# Editing an antibody against an actinomycete acyl carrier protein

The target, an acyl carrier protein from Actinomycetes: MTTDPVTTTPRTPRLTPEQVLDIVGAELRAELRLEEHALTAGDHLDLLPGADSVRLMRVIAALERRYDIEFDDEEIRTAETVGDLGTLLIAGLGEAGSGR

The starting antibody Fv, numbered sequentially along each chain: VH: EVQLQQPGPVLVKPGPSVKISCKASGFTSTNYIMHWVKQSHGKSLEWIGLVISEYEETYYNQQFKGKATLTVDTSSSTAYMDLNSLTSEDSAVYYCTRDNDEQPGMAVWGTGTTVTVSS VL: QIVLTQSPALMAASPGEKVTITCSVSSSSYFSDFHWYQQKSETSPKPWIYGTSNLASGVPVRFSGSGSGTSYSLTISSMEAEDAATYYCQQASLGLWTFGGGTKLEIK

Folding the sequences together gives this model.
Amino acid sequence: MTTDPVTTTPRTPRLTPEQVLDIVGAELRAELRLEEHALTAGDHLDLLPGADSVRLMRVIAALERRYDIEFDDEEIRTAETVGDLGTLLIAGLGEAGSGR
Amino acid sequence: EVQLQQPGPVLVKPGPSVKISCKASGFTSTNYIMHWVKQSHGKSLEWIGLVISEYEETYYNQQFKGKATLTVDTSSSTAYMDLNSLTSEDSAVYYCTRDNDEQPGMAVWGTGTTVTVSS
Amino acid sequence: QIVLTQSPALMAASPGEKVTITCSVSSSSYFSDFHWYQQKSETSPKPWIYGTSNLASGVPVRFSGSGSGTSYSLTISSMEAEDAATYYCQQASLGLWTFGGGTKLEIK
């Protein structure tokens, strides 16, 4: 007997860094009402127009809910840039694929 | 006009649990973050955690994981905090507090519920 | 791990006096908002200053807030009797909200 099909069940589709940035950026624009605002991985979250801890926590929760994942609390607290939110998403998708 | 109504004082014995309600009225948005805050007898305020109403996602201060459980019932505009395994160290005033449209952070505070845990 | 230290813990001021309350943060956060709350005896805290320097609705213009990094202050340009209260600072980070120990301000 082999557990390969069960233990190696494919994880969610792998996303390119550009796709991850697009996803995070779209959520940021929606929550912060940043119509047509260009976002880069290096942009600091606290400098985004309309950003505050409440609105950014809504972004985090939306990503967790949409992808059915749980981010690590410490990684949430240390997120500084748009790219850091992308890193959270990538890490969460990898952990969801490997189990809880 | 906007209000977060909490129950009045509660006297309980050590060991069981207590569930504190926070009923919202006067708000136009049902999408909010409800925080809960503990204040021990004139001491500093301690953040317990939050629930995000539209996603029902919860985040806790590490010190309160396992002690507090946060839930919402959006149909009744009521948030709840359940405190389990009560000890005298849980005696405090507990507040719910939420955002309000244009103001970030803890814009509207509940009336507060004094919990007294005694033998 | 983040500690907010308010100074002084207790003070009194005469009407018309300038009052300054300080709050220092043990370390700067990657992302944070800084807020102040006023609490009078047997009442709930009220938002007072948000985002370091913005007055909440209904707060008199004699109040101001300033600061950056690890050092913040709340100033009353001219003390009035109604300003007697306890003031709490708060750092709001992603996933962690931390309050200072409070400054009890009394009227002389």
């Amino acid at each position: 007997m082999t557990t390969d099909p069960v233990t190696t069940t494919p994880r969610t589709p792998r996303l390119t860094p550009e796709q991850v940035l697009d996803i995070v950026g779209a959520e940021l624009r929606a929550e912060l009402r940043l119509e047509e605002h260009a976002l880069t991985a290096g942009d600091h979250l606290d400098l985004l127009p309309g950003a505050d801890s409440v609105r950014l926590m809504r972004v985090i929760a939306a990503l967790e809910r949409r992808y059915d994942i749980e981010f690590d609390d410490e990684e949430i607290r240390t997120a500084e840039t748009v790219g850091d939110l992308g890193t959270l998403l990538i890490a969460g998708l990898g952990e969801a694929g490997s189990g809880r | 006009e906007v209000q977060l109504q909490q129950p009045g004082p509660v006297l309980v014995k050590p060991g069981p649990s207590v569930k504190i309600s926070c009923k919202a009225s006067g708000f136009t948005s049902t999408n909010y973050i409800m925080h809960w805050v503990k204040q021990s007898h004139g001491k500093s305020l301690e953040w317990i955690g939050l629930v995000i109403s539209e996603y029902e996602e919860t985040y806790y201060n590490q010190q309160f994981k396992g002690k507090a459980t946060l839930t919402v019932d959006t149909s009744s505009s009521t948030a709840y905090m359940d405190l389990n395994s009560l000890t005298s160290e849980d005696s405090a005033v507990y507040y719910c507090t939420r955002d309000n449209d244009e103001q970030p952070g803890m814009a509207v505070w509940g009336t507060g519920t004094t919990v007294t845990v005694s033998s | 791990q983040i500690v907010l230290t308010q100074s002084p813990a207790l003070m009194a001021a005469s009407p018309g006096e300038k009052v300054t309350i300080t709050c220092s943060v043990s370390s700067s956060s990657y992302f944070s908002d800084f807020h102040w709350y006023q609490q009078k005896s047997e009442t709930s805290p009220k938002p007072w200053i948000y985002g370091t320097s913005n007055l909440a609705s209904g707060v008199p213009v004699r109040f101001s807030g300033s600061g950056s990094g690890t050092s913040y202050s709340l100033t009353i340009s001219s003390m009035e009797a109604e300003d007697a209260a306890t003031y709490y600072c708060q750092q709001a980070s992603l996933g962690l909200w931390t309050f200072g120990g409070g400054t009890k301000l009394e009227i002389k």

All structures and outcomes here were computed rather than measured, with each edit's effect inferred from a predicted complex.

## Heavy-chain Glu57Arg

In CDR-H2, Glu57 lay against the target's Ala61, close to the like charge of its Glu64. The model predicted that Glu57Arg strengthened the interface. Arginine formed a salt bridge with Glu64, probably turning repulsion into attraction, and this variant became the parent.

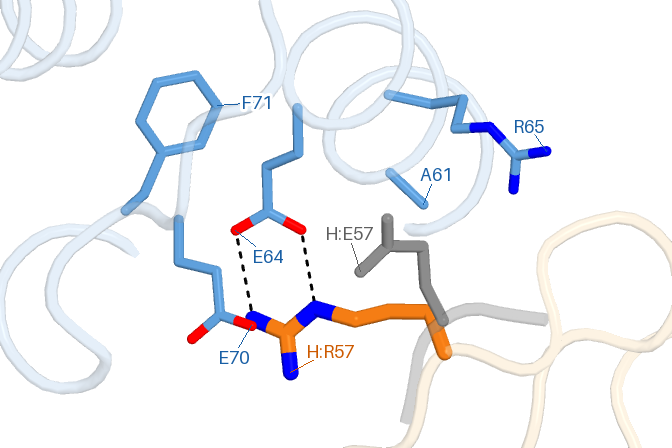
Heavy-chain Glu57Arg near the target's Ala61, Glu64 and Glu70, with the old side chain gray, the new one orange and target residues blue. Throughout, dashed lines are the polar contacts of just the one model drawn; some don't hold up in repeat predictions, and the text doesn't count them.

## Light-chain Leu94Glu

Leu94, in CDR-L3, nestled against the target's Leu56, Met57 and Ile76. Leu94Glu was predicted to make the antibody bind worse. Glutamate reached Ile60 and kept Ile76, but lost Leu56 and Met57. Placing a charge among hydrophobic side chains likely cost hydration with little in return, and leucine stayed.

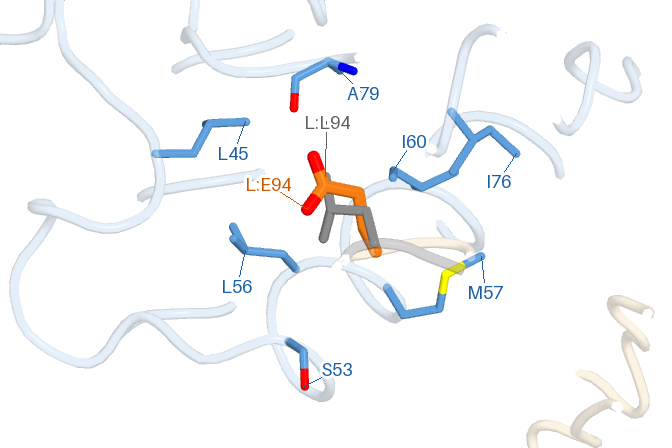
Light-chain Leu94Glu with the target's Leu56, Met57, Ile60 and Ile76.

## Light-chain Tyr30Phe

The CDR-L1 residue Tyr30 rested on the target's Thr78. Checked in silico, Tyr30Phe looked like a wash. The ring met the target's Glu80 instead, suggesting that the hydroxyl mattered little. The parent was unchanged.

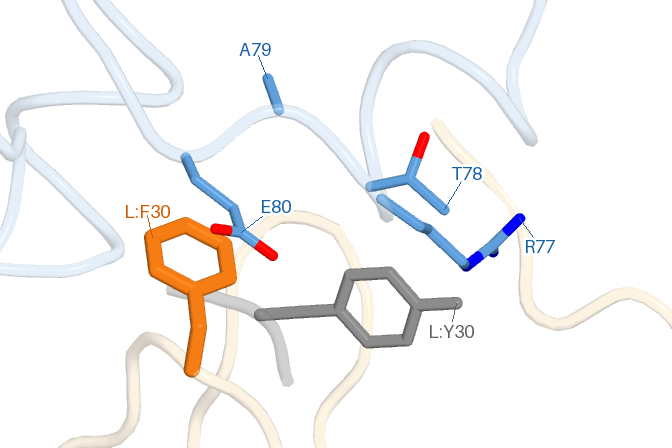
Light-chain Tyr30Phe beside the target's Thr78 and Glu80.

## Heavy-chain Asn31Asp

Asn31, in CDR-H1, only grazed the target's Arg58. According to the model, Asn31Asp left the interface intact. Heavy-chain Ile52 gained contact with the target's Met57 and Ala61, but the aspartate remained marginal, perhaps too peripheral to exploit Arg58's charge. It was not kept.

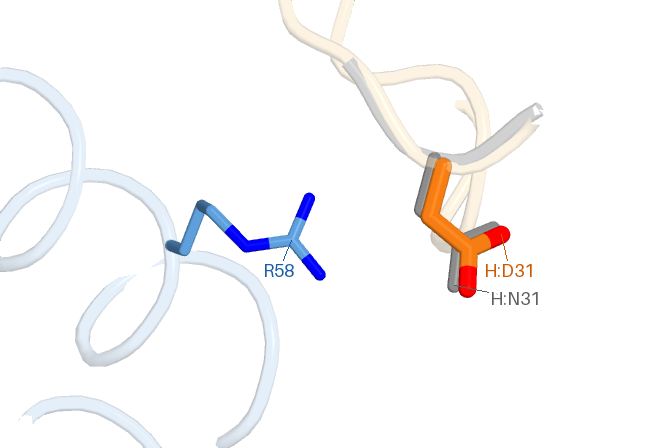
Heavy-chain Asn31Asp near the target's Arg58.

## Light-chain Leu94Tyr

The next variant put tyrosine where Leu94 met the target's Leu56, Met57 and Ile76. Predicted binding was far worse.

Tyrosine kept those partners, added Leu45, Ser53, Ile60 and Ala79, and hydrogen-bonded to Ala79's backbone. Elsewhere, heavy-chain Arg57 gained a salt bridge to the target's Glu70, while heavy-chain Asp99 lost the target's Val54. The bulky ring may have forced a poorer overall fit despite touching more of the target. The edit was dropped.

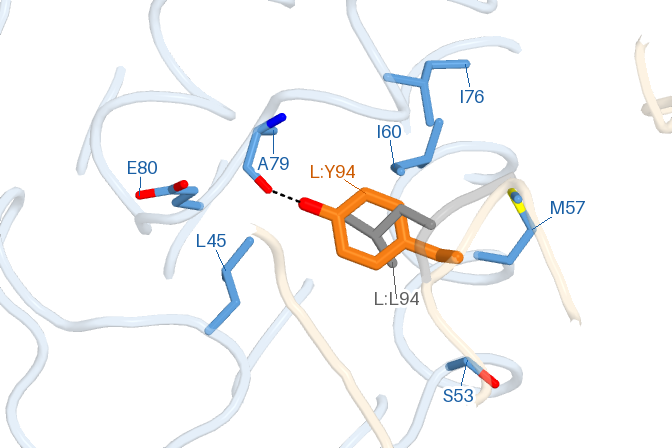
Light-chain Leu94Tyr among the target's Leu45, Met57, Ile60, Ile76 and Ala79.

## Heavy-chain His35Tyr

His35, in CDR-H1, brushed the target's Val54. In silico, His35Tyr made no real difference. Although heavy-chain Ile52 picked up the target's Met57, tyrosine also just skimmed Val54, apparently adding no useful packing. Histidine stayed.

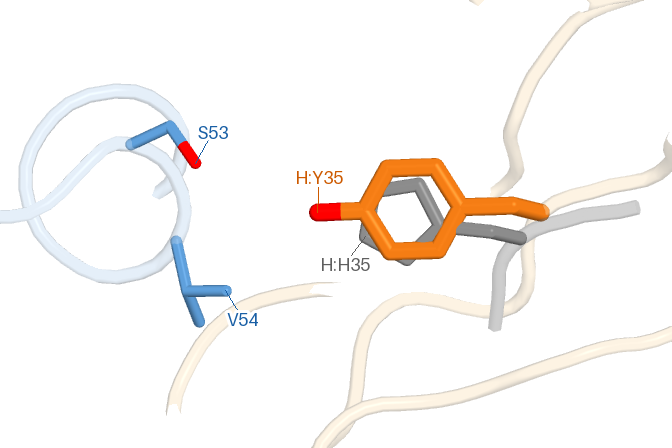
Heavy-chain His35Tyr near the target's Ser53 and Val54.

## Light-chain Ser29His

Ser29, in CDR-L1, had no consistent contact with the target. The model found the interface about as strong with Ser29His. Histidine made only glancing contact with the target's Glu80, probably too little to matter, and was not adopted.

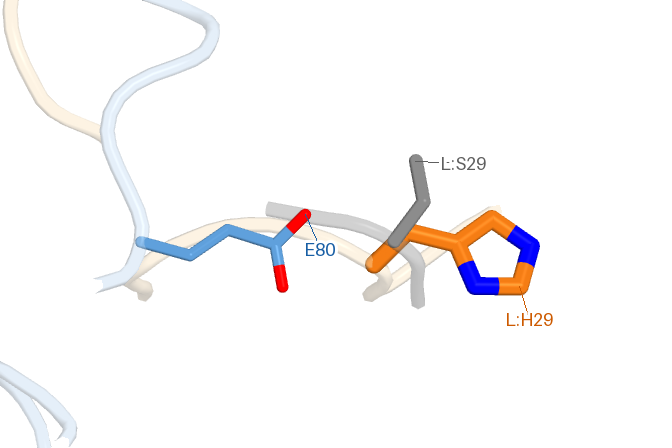
Light-chain Ser29His near the target's Glu80.

## Heavy-chain Tyr59Phe

Tyr59, in CDR-H2, lay against the target's Met57, Glu64 and Ile76, and hydrogen-bonded to Glu64. Tyr59Phe was predicted to bind no differently.

Phenylalanine lost Glu64 but held Met57 and Ile76 and reached Asp73. Heavy-chain Arg57 also bridged to Asp73, and light-chain Ser32 hydrogen-bonded to the target's Asp46, while light-chain Phe31 lost the target's Asp52 and Ser53. Either the hydroxyl was dispensable or these shifts offset its loss. The parent kept tyrosine.

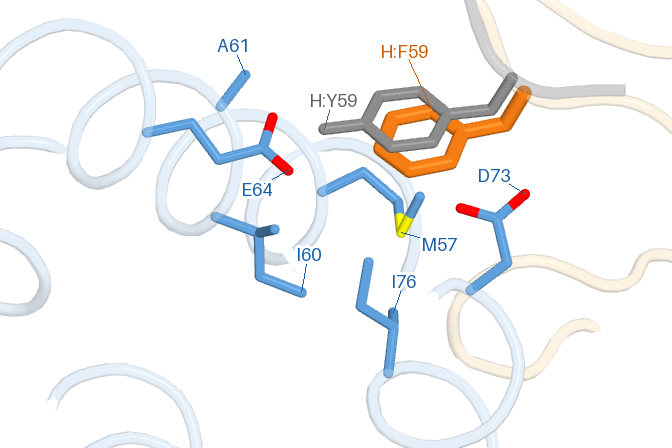
Heavy-chain Tyr59Phe with the target's Met57, Glu64, Asp73 and Ile76.

## Heavy-chain Arg57Lys

The parent's Arg57 formed a salt bridge with the target's Glu64. Modelled in its place, lysine looked like an even trade. It preserved the bridge and lay along the target's Ala61 and Glu64, suggesting that positive charge mattered more than arginine's shape. Arginine was retained.

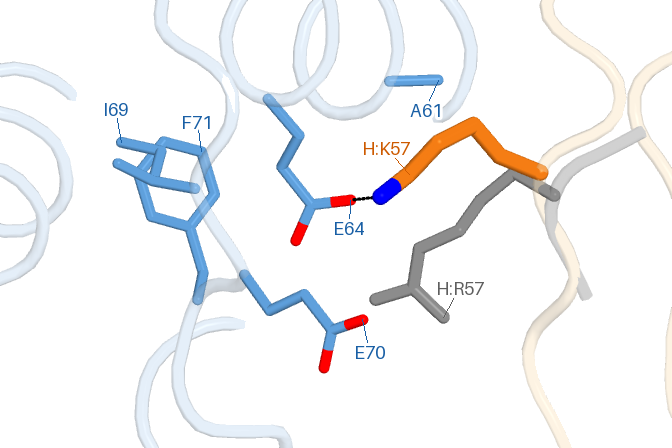
Heavy-chain Arg57Lys beside the target's Ala61 and Glu64.

## Light-chain Gly95Asn

Gly95, in CDR-L3, lightly touched the target's Met57 and Arg77. The model indicated that Gly95Asn neither strengthened nor weakened the interface. Asparagine contacted the target's Met57 and Ile76 and hydrogen-bonded to the backbone of its Asp73, while light-chain Ala92 gained a backbone hydrogen bond to the target's Ser53. The contacts did not explain why this brought no benefit. Glycine stayed.

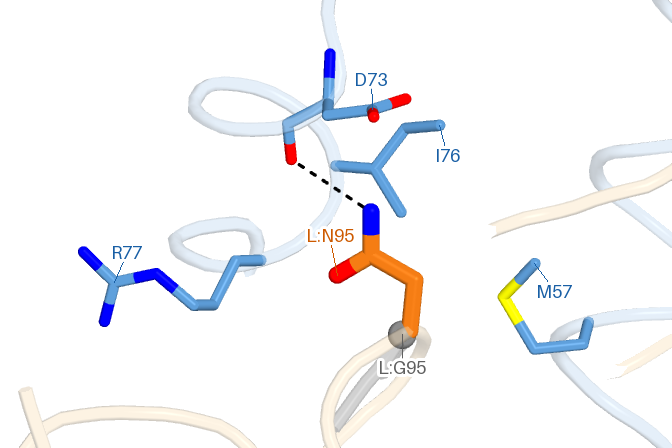
Light-chain Gly95Asn with the target's Met57, Asp73, Ile76 and Arg77.

## Heavy-chain Asp99Gly

Asp99, in CDR-H3, sat against the target's Val54; its salt bridge to the target's Arg58 in the starting design was not seen in the parent. Asp99Gly was predicted to make the antibody bind better.

Glycine had no stable target contact itself. However, heavy-chain Pro104 now met the target's Val54 and Arg55, although light-chain Leu94 lost the target's Met57. Removing a charge beside hydrophobic Val54, or freeing the loop to settle closer, could explain the gain. This variant became the parent.

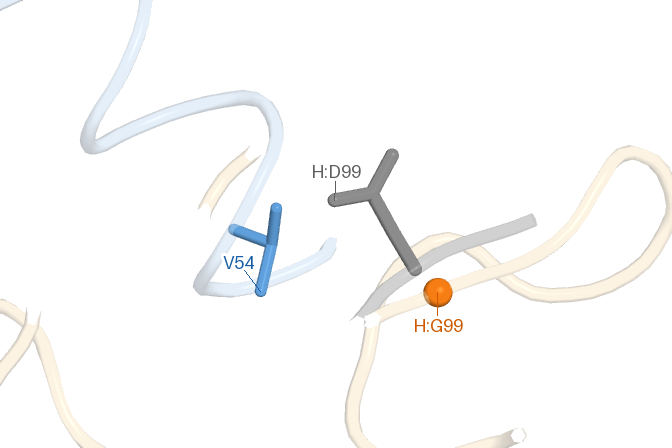
Heavy-chain Asp99Gly near the target's Val54.

## Light-chain Phe31Tyr

Phe31, in CDR-L1, contacted the target's Leu45, Asp46, Asp52, Ser53 and Leu56. Checked computationally, Phe31Tyr came out level with the parent. Tyrosine kept all those partners and hydrogen-bonded to Ser53's backbone. Light-chain Ala92 also bonded to Ser53, and light-chain Asp33 no longer sat near Asp52's like charge. The shared ring probably did most of the work, and phenylalanine stayed.

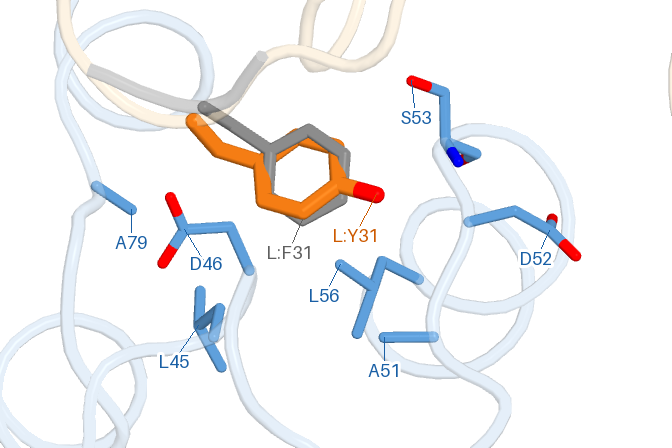
Light-chain Phe31Tyr among the target's Leu45, Asp46, Asp52, Ser53 and Leu56.

## Light-chain Tyr30Phe with heavy-chain Gly99

In the current parent, Tyr30 rested on the target's Thr78 and Glu80. The model showed Tyr30Phe leaving the interface about as strong. Phenylalanine only skimmed the target's Asp46 and Glu80. Within the light chain, Leu94 gained the target's Met57 and Ile60 and Ala92 bonded to its Ser53, while Phe31 lost Asp52 and Ser53. These shifts may have cancelled out, and the edit was not kept.

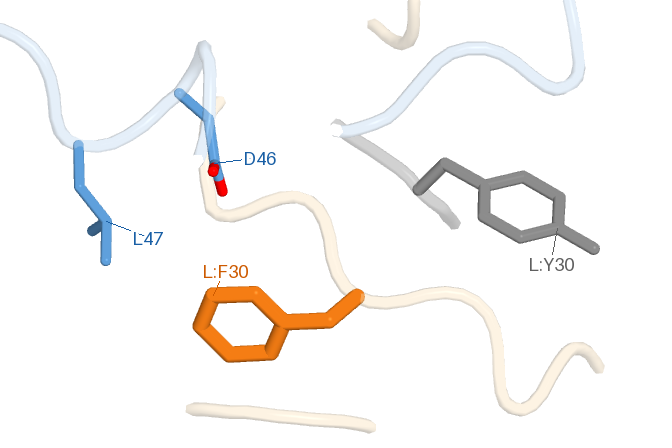
Light-chain Tyr30Phe near the target's Asp46 and Leu47, with the old binder laid onto the new pose.

## Light-chain Tyr30Ile

Tyr30Ile replaced the ring lying on the target's Thr78 and Glu80 with a branched side chain. Expected binding was essentially unchanged. Isoleucine merely brushed the target's Asp46, while light-chain Ala92, Leu94 and Trp97 gained contacts with the target's Ser53, Ile60 and Met57, respectively. An aromatic ring seemed unnecessary here, though the parent kept it.

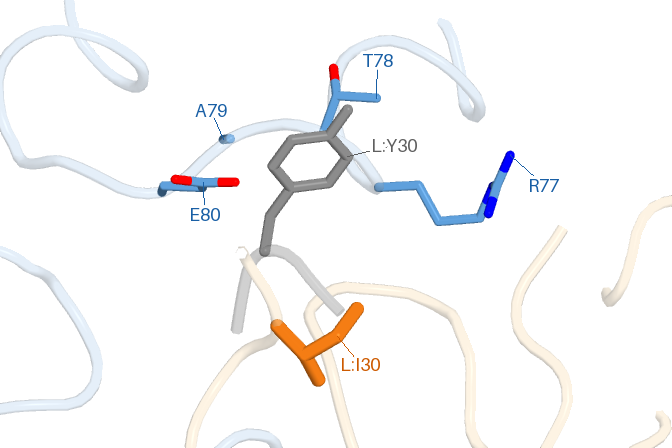
Light-chain Tyr30Ile near the target's Thr78 and Glu80.

## Light-chain Leu94Trp

Leu94 now sat against the target's Leu56 and Ile76. In silico, Leu94Trp looked like a large downgrade.

Tryptophan added the target's Leu45, Ile60 and Arg77, plus a hydrogen bond to Ala79's backbone. Heavy-chain Arg57 bridged to the target's Glu70, and light-chain Tyr30 moved from the target's Thr78 to His44 and Asp46. Heavy-chain Tyr59 lost its packing against the target's Glu64, and light-chain Leu96 lost Arg77. As with tyrosine, a large ring probably displaced its neighbours, so leucine stayed.

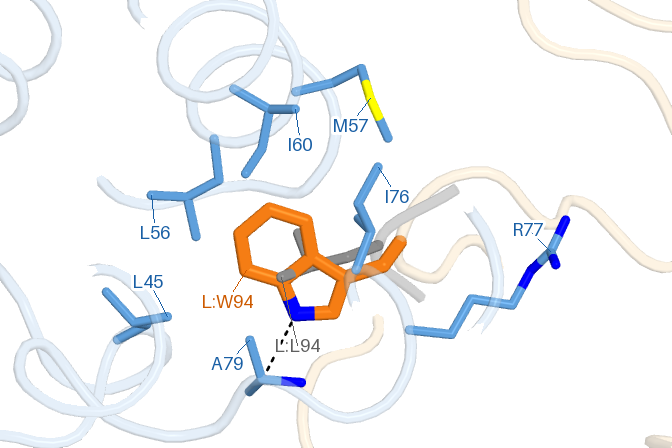
Light-chain Leu94Trp among the target's Leu45, Leu56, Ile60, Ile76, Arg77 and Ala79.

## Light-chain Tyr30Gln

Tyr30Gln put a polar amide in place of the ring touching the target's Thr78 and Glu80. The modelled interface held roughly steady. Glutamine only grazed the target's Asp46. Light-chain Ser32 hydrogen-bonded to Asp46, and light-chain Ala92 and Ser93 to the target's Ser53, while light-chain Phe31 lost the target's Leu45, Asp52 and Ser53. Position 30 again seemed tolerant, and the parent stood.

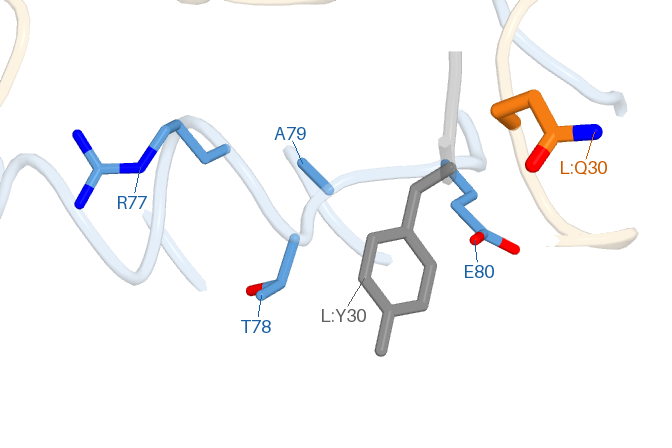
Light-chain Tyr30Gln near the target's Thr78 and Glu80.

## Light-chain Ser93Glu

Ser93, in CDR-L3, made slight contact with the target's Ser53. Ser93Glu was predicted to bind much like the parent. Glu93 and light-chain Ala92 hydrogen-bonded to Ser53 through their backbones, while light-chain Tyr30 lost the target's Thr78. The new acidic side chain apparently found no partner, and it was not adopted.

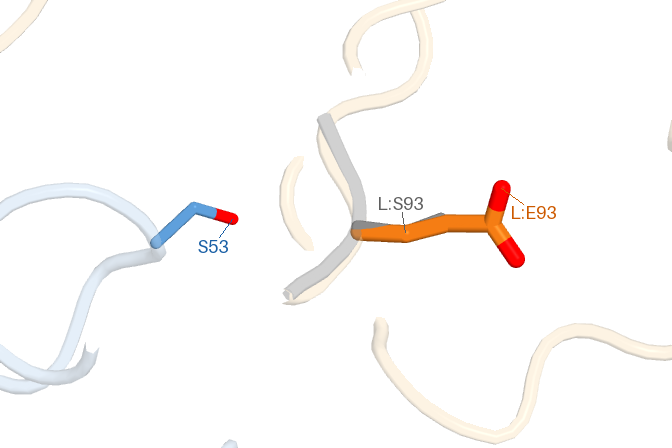
Light-chain Ser93Glu beside the target's Ser53.

## The final design

The best design carried heavy-chain Glu57Arg and Asp99Gly. It was predicted to bind far better than the starting antibody, with a confidently modelled interface.

Its sequence: VH: EVQLQQPGPVLVKPGPSVKISCKASGFTSTNYIMHWVKQSHGKSLEWIGLVISEYERTYYNQQFKGKATLTVDTSSSTAYMDLNSLTSEDSAVYYCTRGNDEQPGMAVWGTGTTVTVSS VL: QIVLTQSPALMAASPGEKVTITCSVSSSSYFSDFHWYQQKSETSPKPWIYGTSNLASGVPVRFSGSGSGTSYSLTISSMEAEDAATYYCQQASLGLWTFGGGTKLEIK

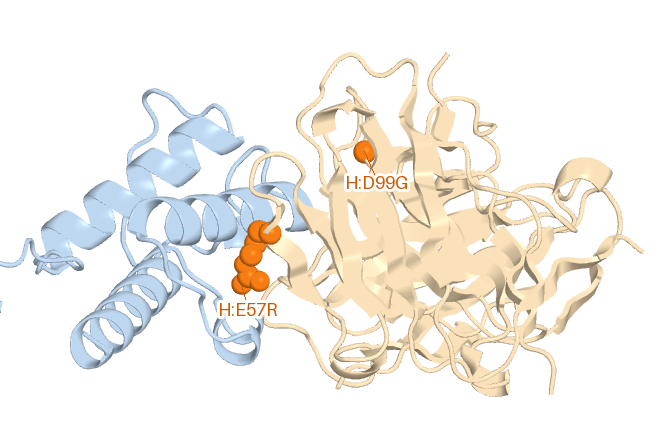
The final complex, with the target pale blue, the antibody pale orange and side chains differing from the start as orange spheres.

## What this target wants from a binder

The predictions favored a positive side chain, arginine or lysine, at heavy-chain 57, facing the target's Glu64. At heavy-chain 99, near the target's Val54, they preferred glycine to aspartate, with heavy-chain Pro104 covering Val54 and Arg55. Light-chain 94 did best with leucine, a mid-sized hydrophobic residue, against the target's Leu56 and Ile76.

Phenylalanine and tyrosine served about equally at light-chain 31, by the target's Leu45 and Leu56, and at heavy-chain 59, by its Met57. The final model also relied on unedited positions: heavy-chain Ile33 and Tyr55 lay along the target's Val54 to Arg65 helical stretch, and heavy-chain Glu54 and Lys65 formed salt bridges with its Arg58 and Asp73, respectively. Light-chain 30 tolerated aromatic, aliphatic and polar side chains.

The predictions argued against acidic residues at heavy-chain 57 and 99 and light-chain 94, and most strongly against large aromatic rings at light-chain 94, even though those rings touched more of the target.